Client: How does a binder hold on to a site where exposed aromatic rings lie beside a cluster of glutamates? My target is a bacterial plasmid maintenance system antidote protein of the XRE family.

Its sequence is: MTRITTHPGEILKEEFMVPYELSASKLSGYLGVPLSRITEIVREKRGVSADTAIRLAKFFGTTPEFWTNLQARHDFSKIQAEKKTELQRIPTCQEVGACMVS

My starting minibinder, 84 residues long, is: MEKWAIELGLIYLEFAKTLDENAESKELFRKKSKEKRKEFTEKVRKVFSENGVSEKEIERYIKSPDSPLFQYGVEVRELLKKLQ

Co-folded model of the target and the binder:
Amino acid sequence: MTRITTHPGEILKEEFMVPYELSASKLSGYLGVPLSRITEIVREKRGVSADTAIRLAKFFGTTPEFWTNLQARHDFSKIQAEKKTELQRIPTCQEVGACMVS
Amino acid sequence: MEKWAIELGLIYLEFAKTLDENAESKELFRKKSKEKRKEFTEKVRKVFSENGVSEKEIERYIKSPDSPLFQYGVEVRELLKKLQ
Repeated sequence: MTRITTHPGEILKEEFMVPYELSASKLSGYLGVPLSRITEIVREKRGVSADTAIRLAKFFGTTPEFWTNLQARHDFSKIQAEKKTELQRIPTCQEVGACMVS
Repeated sequence: MEKWAIELGLIYLEFAKTLDENAESKELFRKKSKEKRKEFTEKVRKVFSENGVSEKEIERYIKSPDSPLFQYGVEVRELLKKLQ
């Protein structure tokens, strides 16, 4: 069973914004980004880019990799769920005889 | 950096680690996050209280955008890098 992992936007909202009474408007102002970037991330319509990850890390005291790893894991889980059959058809190098065994 | 601020920074970094671990699925995150945040908050309150911070200031530090916990996390992470 393929599971889609938590989007970083849910973590941003539920663990970094709600507990600190931090609105999308205030956060976007502090980060110096458009309000729509934050609202779309929270709604899981937009991913956390490297630029956003660096800004979030500076403000919240995490590493940038905290955010980019959450995003990458989510992206992988989504593709693996959505394209399972297509991806299972990709042969290994050995299965097509393109790898030397010696 | 004072000893109790180091302790708070370590508590914050460990909490961030649990967020990453619980992100494995939406179900796990939603099941665990409320409990883990409560546990985190109780640890933070205890350290502040033991070091003379008033309950009013503890509530402000835990619930506002200017929480010192974010900066303590940064400082402990940088300190650990220097000690390596």

Consultant: It has to cover nonpolar surface while leaving charged groups with either water or a partner. Here, binder Leu19 lies against target Phe16 and Phe66, binder Phe70 meets target Tyr20 and Phe60, and the binder's second helix faces target Glu10, Glu14 and Glu15. All the structures and binding changes I describe are computational predictions, not experimental observations.

Client: What does p.Lys63Val do in the binder's third helix?

Consultant: It is predicted to diminish binding sharply. Lysine and valine both only graze target Pro19, Tyr20 and Glu21, so the contacts don't explain the loss. Losing a positive charge near that glutamate may matter, as may valine's poor fit to a helix. Lys63 stays.

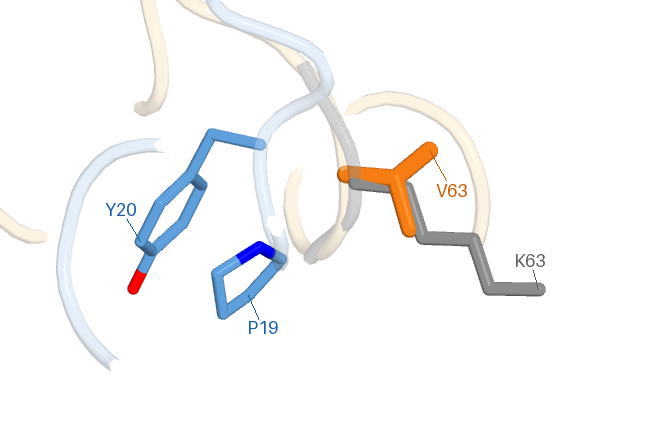
The p.Lys63Val substitution, with the old side chain in gray, the new one in orange, and target Pro19 and Tyr20 in blue. The close-ups each come from a single predicted structure, whose polar contacts are dashed; the discussion ignores those that don't recur across predictions.

Client: And p.Arg30His, in the second helix?

Consultant: This candidate comes out behind the starting design in the prediction. Arginine forms a salt bridge with target Glu10, whereas histidine hydrogen-bonds to it and rests against it and target Glu14. Binder Ser25 also loses its backbone hydrogen bond to target Thr6. A shorter, mostly neutral side chain probably cannot replace the charge pairing.

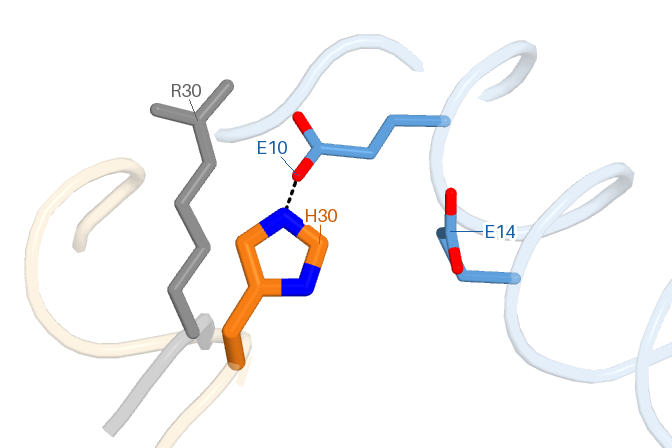
The p.Arg30His substitution beside target Glu10 and Glu14.

Client: How does p.Ile62Leu fare in the third helix?

Consultant: It is predicted to boost binding, making this the best design so far. Either side chain only brushes target Pro19 and Tyr20, and binder Arg77 loses contact with target Gly61 and Thr62, so the contacts offer no explanation. Leucine generally suits helices better than isoleucine and may steady this one. Leu62 is carried forward.

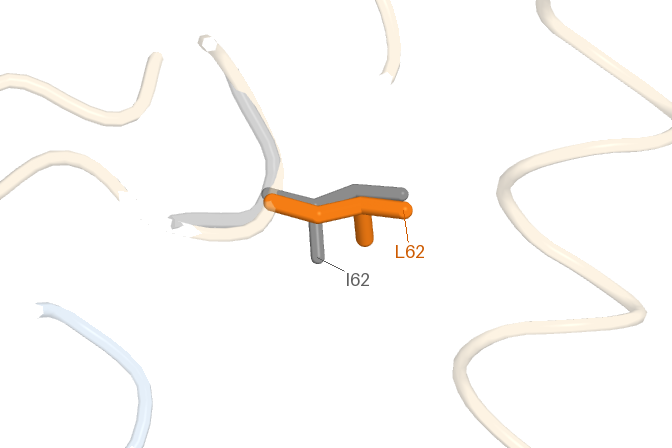
The p.Ile62Leu substitution, with no target residue near enough to draw.

Client: What happens with p.Arg30Leu on that background?

Consultant: The prediction is a strongly destabilized complex, so Arg30 stays. No reliable binding arrangement emerges, leaving the new contacts unknown. Leucine cannot form arginine's salt bridge to target Glu10, or even histidine's hydrogen bond, which suggests that this glutamate needs a polar, preferably positive, partner.

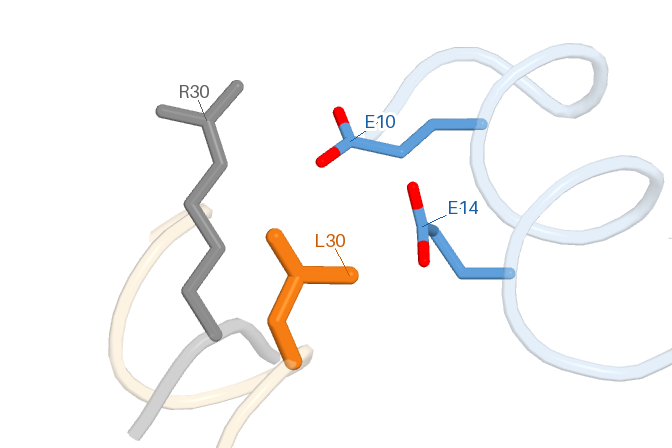
Target Glu10 and Glu14 shown with p.Arg30Leu.

Client: What about p.Lys26Leu, at the start of the second helix?

Consultant: It comes out far behind the best design so far in the prediction. Lysine makes salt bridges with target Glu10 and Glu44, while the leucine candidate cannot be placed on the target with confidence. The likely cost is removing a positive charge from acidic surroundings.

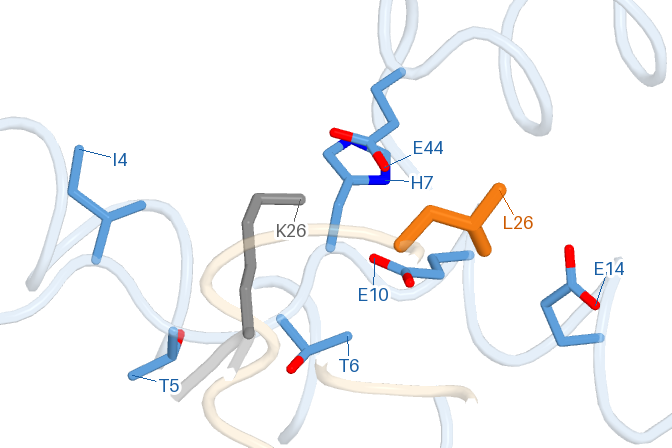
The p.Lys26Leu candidate laid onto the earlier design's pose, with target Ile4, Thr5, Thr6, His7, Glu10, Glu14 and Glu44.

Client: And p.Phe29Tyr, a turn along that helix?

Consultant: This substitution is predicted to stabilize the complex. Phenylalanine lies against target Thr6, Glu10, Ile11, Glu14 and Glu15. Tyrosine keeps these contacts, except with Glu14, and adds a hydrogen bond to Glu15. A ring bearing a hydroxyl seems to suit this partly nonpolar, partly acidic surface, even though binder Lys26 loses its salt bridge to target Glu10. Tyr29 joins Leu62 in the best design so far.

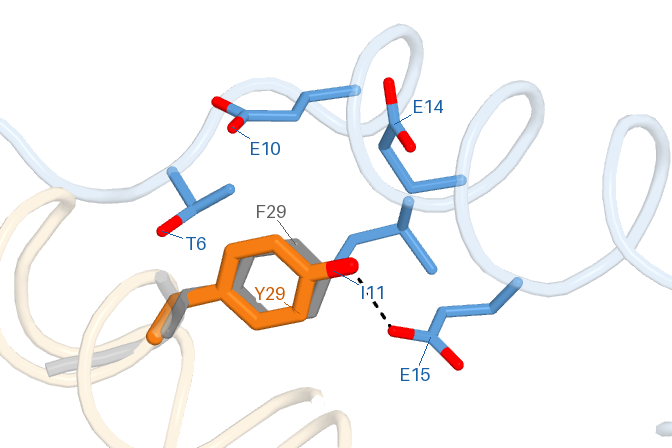
The p.Phe29Tyr substitution among target Thr6, Glu10, Ile11, Glu14 and Glu15.

Client: What does p.Asp20Thr do in the first helix?

Consultant: Predicted binding is about the same, so Asp20 stays. Threonine gives up the salt bridge with target Arg73, keeps the backbone hydrogen bond to it, and touches target Phe66 and Leu70. Binder Lys26 also regains its pairing with target Glu10. These gains may offset the loss.

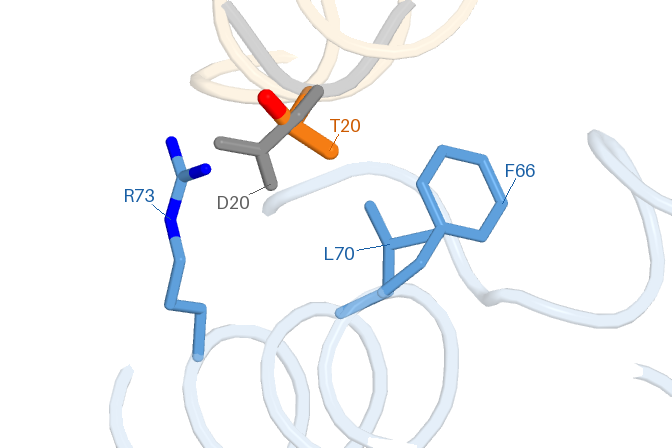
The p.Asp20Thr substitution with target Phe66, Leu70 and Arg73.

Client: How about p.Ala16Leu, in the same helix?

Consultant: That candidate comes out ahead in the prediction. Alanine reaches only target Phe66, while leucine also reaches target Phe16 and Thr62. The larger nonpolar side chain probably fills space beside the aromatic rings and shields them from water. Binder Arg77 also recovers its hydrogen bond to the backbone of target Gly61 and its contact with target Thr62. Leu16 is carried forward with Tyr29 and Leu62.

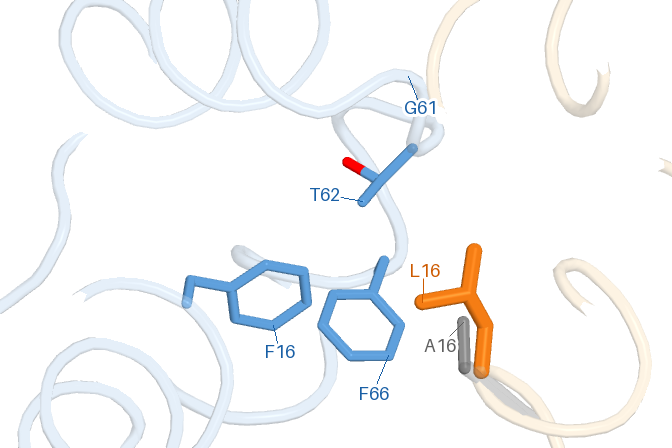
Target Phe16, Gly61, Thr62 and Phe66 around p.Ala16Leu.

Client: What follows from p.Lys63Arg?

Consultant: It comes out level in the prediction and is not kept. Where lysine only skims the target, arginine forms a salt bridge with target Glu21. An exposed ion pair often earns little because water competes for both charges, which may be the case here.

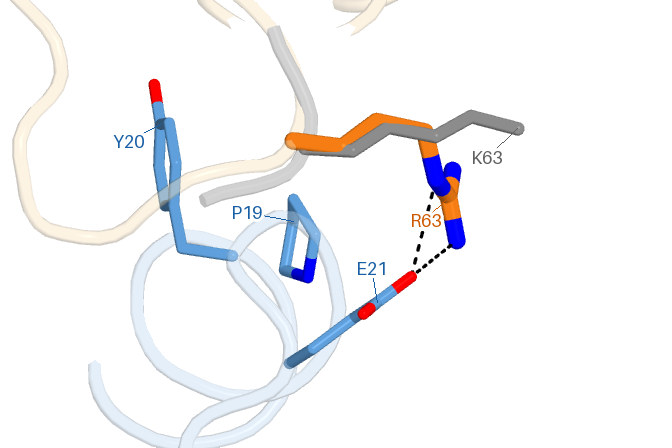
The p.Lys63Arg substitution near target Pro19, Tyr20 and Glu21.

Client: And p.Ala23Asp, at the end of the first helix?

Consultant: It is predicted to diminish binding. Alanine's backbone hydrogen-bonds to the backbone of target Thr6, but aspartate loses that bond and merely grazes target Thr5. Binder Ser25 also loses its bond to target Thr6, and binder Lys26 its side-on contact with target Ile4. A small, uncharged residue probably lets the backbones approach closely, and Ala23 remains.

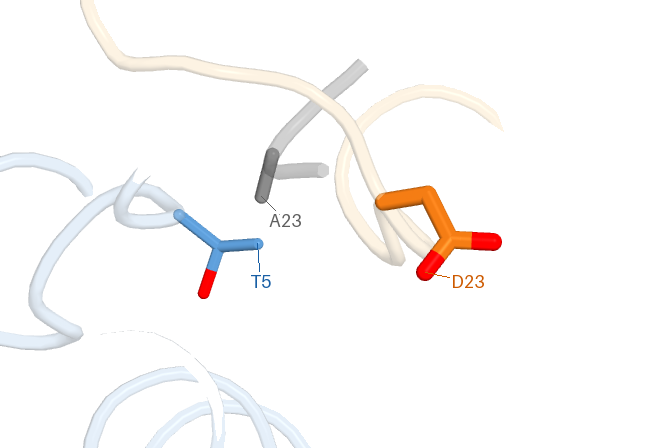
The p.Ala23Asp substitution beside target Thr5, with the old binder laid onto the new pose.

Client: What does p.Asp20Thr do now that Leu16 is present?

Consultant: Again, predicted binding is essentially unchanged, and Asp20 stays. The backbone hydrogen bond to target Arg73 survives and the salt bridge goes, this time without new nonpolar contacts from threonine. Elsewhere, binder Lys26 pairs with target Glu10 and binder Pro65 meets target Phe59. Both threonine candidates suggest that the Arg73 salt bridge is replaceable.

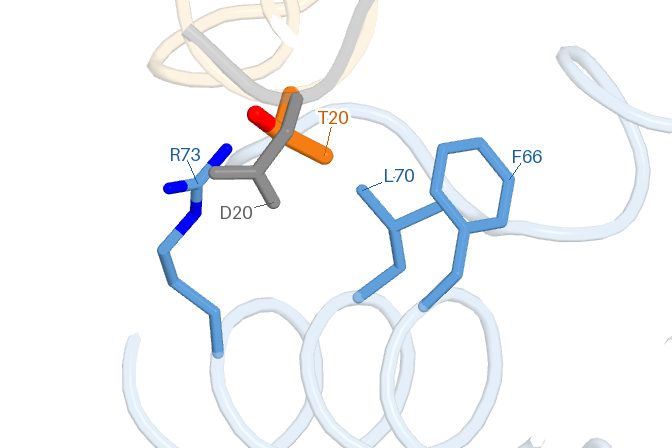
Target Phe66, Leu70 and Arg73 shown with p.Asp20Thr.

Client: How does p.Pro65Ala fare, in the loop after the third helix?

Consultant: It neither stabilizes nor destabilizes the modelled complex appreciably, so proline is retained. Both residues sit against target Leu22, and alanine also touches target Phe59. Either small nonpolar side chain appears adequate.

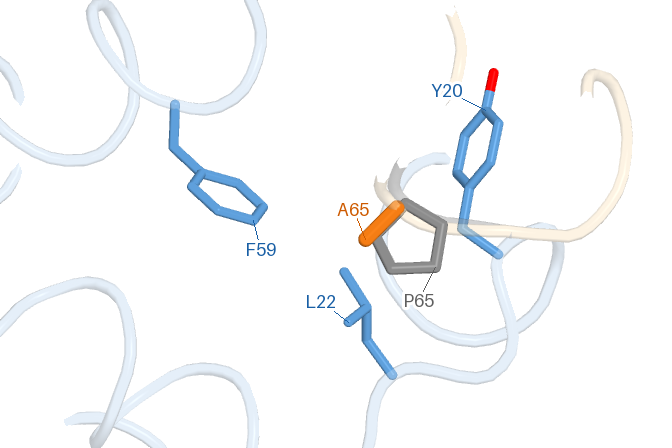
The p.Pro65Ala substitution with target Tyr20, Leu22 and Phe59.

Client: What about the charge reversal p.Glu27Lys, in the second helix?

Consultant: The prediction shows no real change, and Glu27 stays. Although it pairs with target Arg3 in the starting design, it has no lasting target contact in the best design so far, and neither does lysine. That may be why its charge matters little.

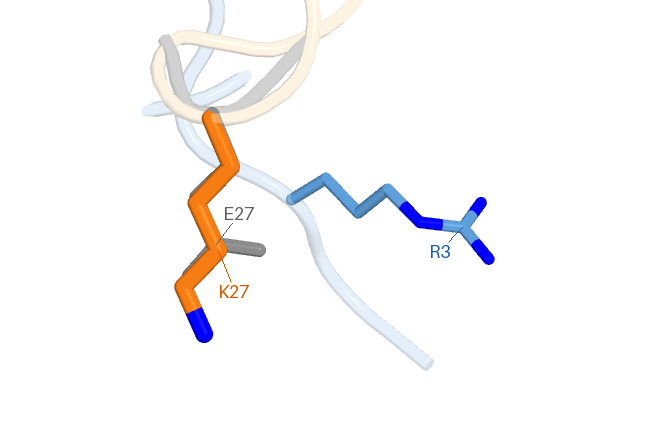
The p.Glu27Lys substitution shown with target Arg3.

Client: And p.Lys63Pro?

Consultant: Proline is predicted to destabilize the complex and is not kept. Like lysine, it makes only glancing contact with target Pro19, Tyr20 and Glu21. Taken together, the substitutions here suggest a preference for a long, positive, helix-friendly residue. They cannot separate charge from helix stability, and the contacts don't explain why valine fares worse than proline.

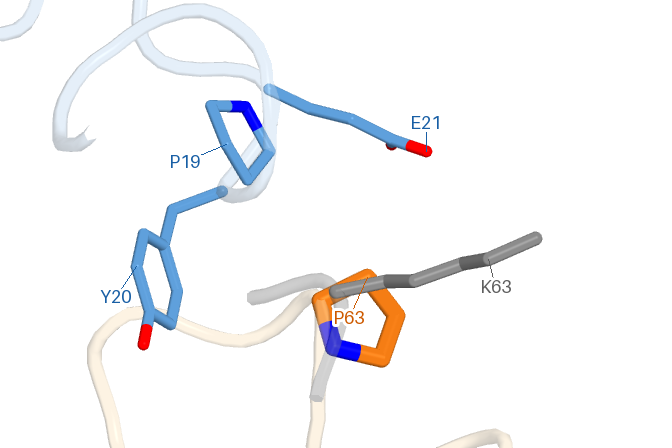
Target Pro19, Tyr20 and Glu21 beside p.Lys63Pro.

Client: What does p.Ala5Glu do, early in the first helix?

Consultant: It leaves predicted binding about where it is, so Ala5 remains. Neither residue engages the target steadily. Elsewhere, binder Lys26 gains a salt bridge to target Glu10 but no longer rests against target Ile4, and binder Pro65 reaches target Phe59, with no evident net effect.

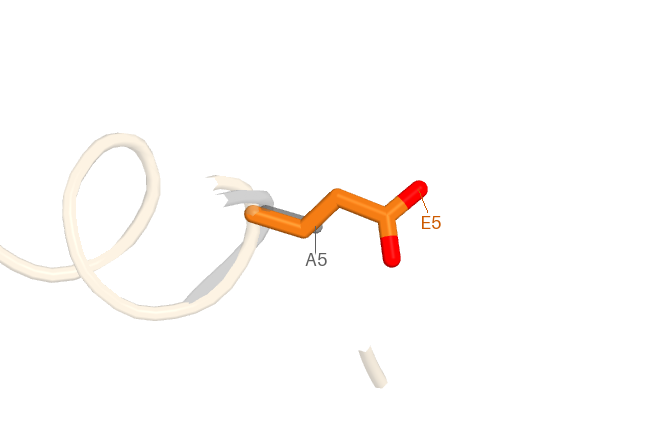
The p.Ala5Glu substitution, with no target residue close enough to show.

Client: How about p.Tyr29Lys?

Consultant: Binding is predicted to diminish greatly, so Tyr29 stays. Tyrosine covers target Thr6, Glu10, Ile11 and Glu15 and hydrogen-bonds to Glu15, whereas the lysine candidate has no dependable placement. Despite the nearby glutamates, a flexible positive chain apparently cannot stand in for the broad ring that phenylalanine and tyrosine share.

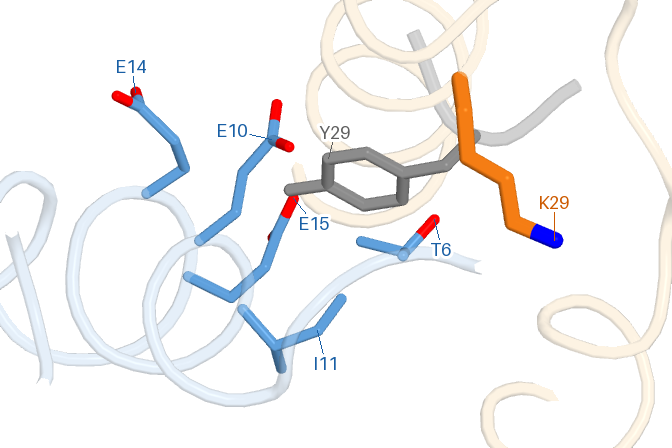
The p.Tyr29Lys candidate laid onto the earlier design's pose, with target Thr6, Glu10, Ile11, Glu14 and Glu15.

Client: What happens with p.Leu16Arg?

Consultant: It falls far behind in the prediction, and Leu16 is retained. Leucine nestles against target Phe16, Thr62 and Phe66, while the arrangement with arginine is too uncertain to describe. A bulky charged group would probably have to shed water in a largely nonpolar space, so leucine's advantage over alanine seems to depend on hydrophobicity as well as size.

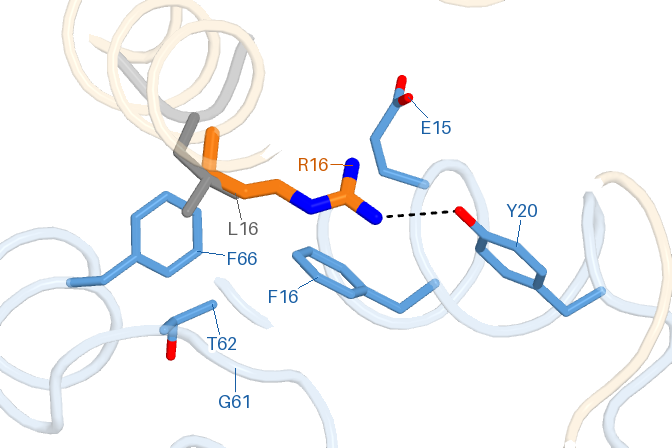
The p.Leu16Arg substitution with target Glu15, Phe16, Tyr20, Gly61, Thr62 and Phe66.

Client: And p.Ser64His, in the loop after the third helix?

Consultant: This candidate roughly ties with the best design so far in the prediction and is not adopted. Serine and histidine each just brush target Tyr20, so the larger side chain seems to find nothing more to hold. Binder Pro65 gains contact with target Phe59, again without evident benefit.

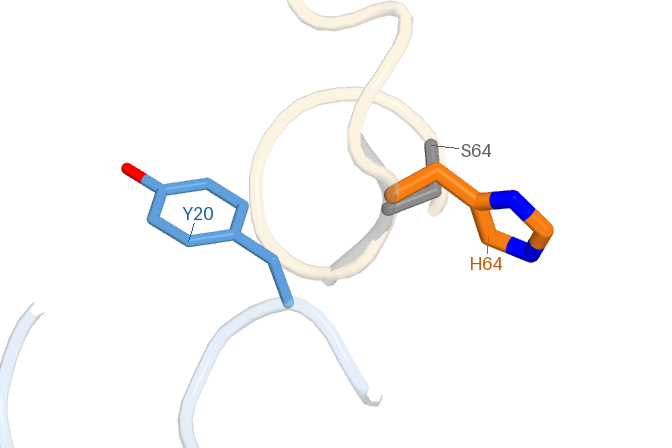
The p.Ser64His substitution near target Tyr20.

Client: Which design is best overall?

Consultant: The one combining p.Ala16Leu, p.Phe29Tyr and p.Ile62Leu. It comes out far ahead of the starting design in the prediction, and its interface is modelled with confidence.

Its sequence is: MEKWAIELGLIYLEFLKTLDENAESKELYRKKSKEKRKEFTEKVRKVFSENGVSEKEIERYLKSPDSPLFQYGVEVRELLKKLQ

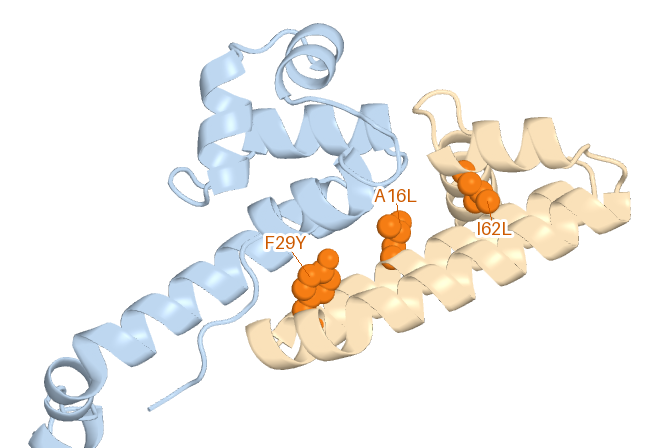
The whole final complex, with the target in pale blue, the binder in pale orange, and the substituted binder side chains Leu16, Tyr29 and Leu62 as orange spheres.

Client: What does this target want from a binder, then?

Consultant: The predictions favor a nonpolar side chain such as leucine at binder position 16, against target Phe16 and Phe66, and an aromatic ring at 29, preferably tyrosine bonding to target Glu15. They favor positive residues at 26 and 30, facing target Glu44 and Glu10, and a small residue at 23, where the backbones meet. At the binder's edge, they prefer leucine at 62 and lysine or arginine at 63, for less certain reasons.

Binder Tyr12, Leu19, Ser25, Arg37, Phe70, Val74 and Arg77 also form the modelled interface, though no substitution tests them. Binder positions 5, 20, 27, 64 and 65 tolerate the substitutions tried without a predicted gain, so an extra contact need not mean an improvement.

The predictions argue against arginine at 16, lysine at 29, aspartate at 23, valine or proline at 63, and removing the charge at 26 or 30. They favor matching each side chain to its own patch, with charges where they can pair and nonpolar surface where it can be covered.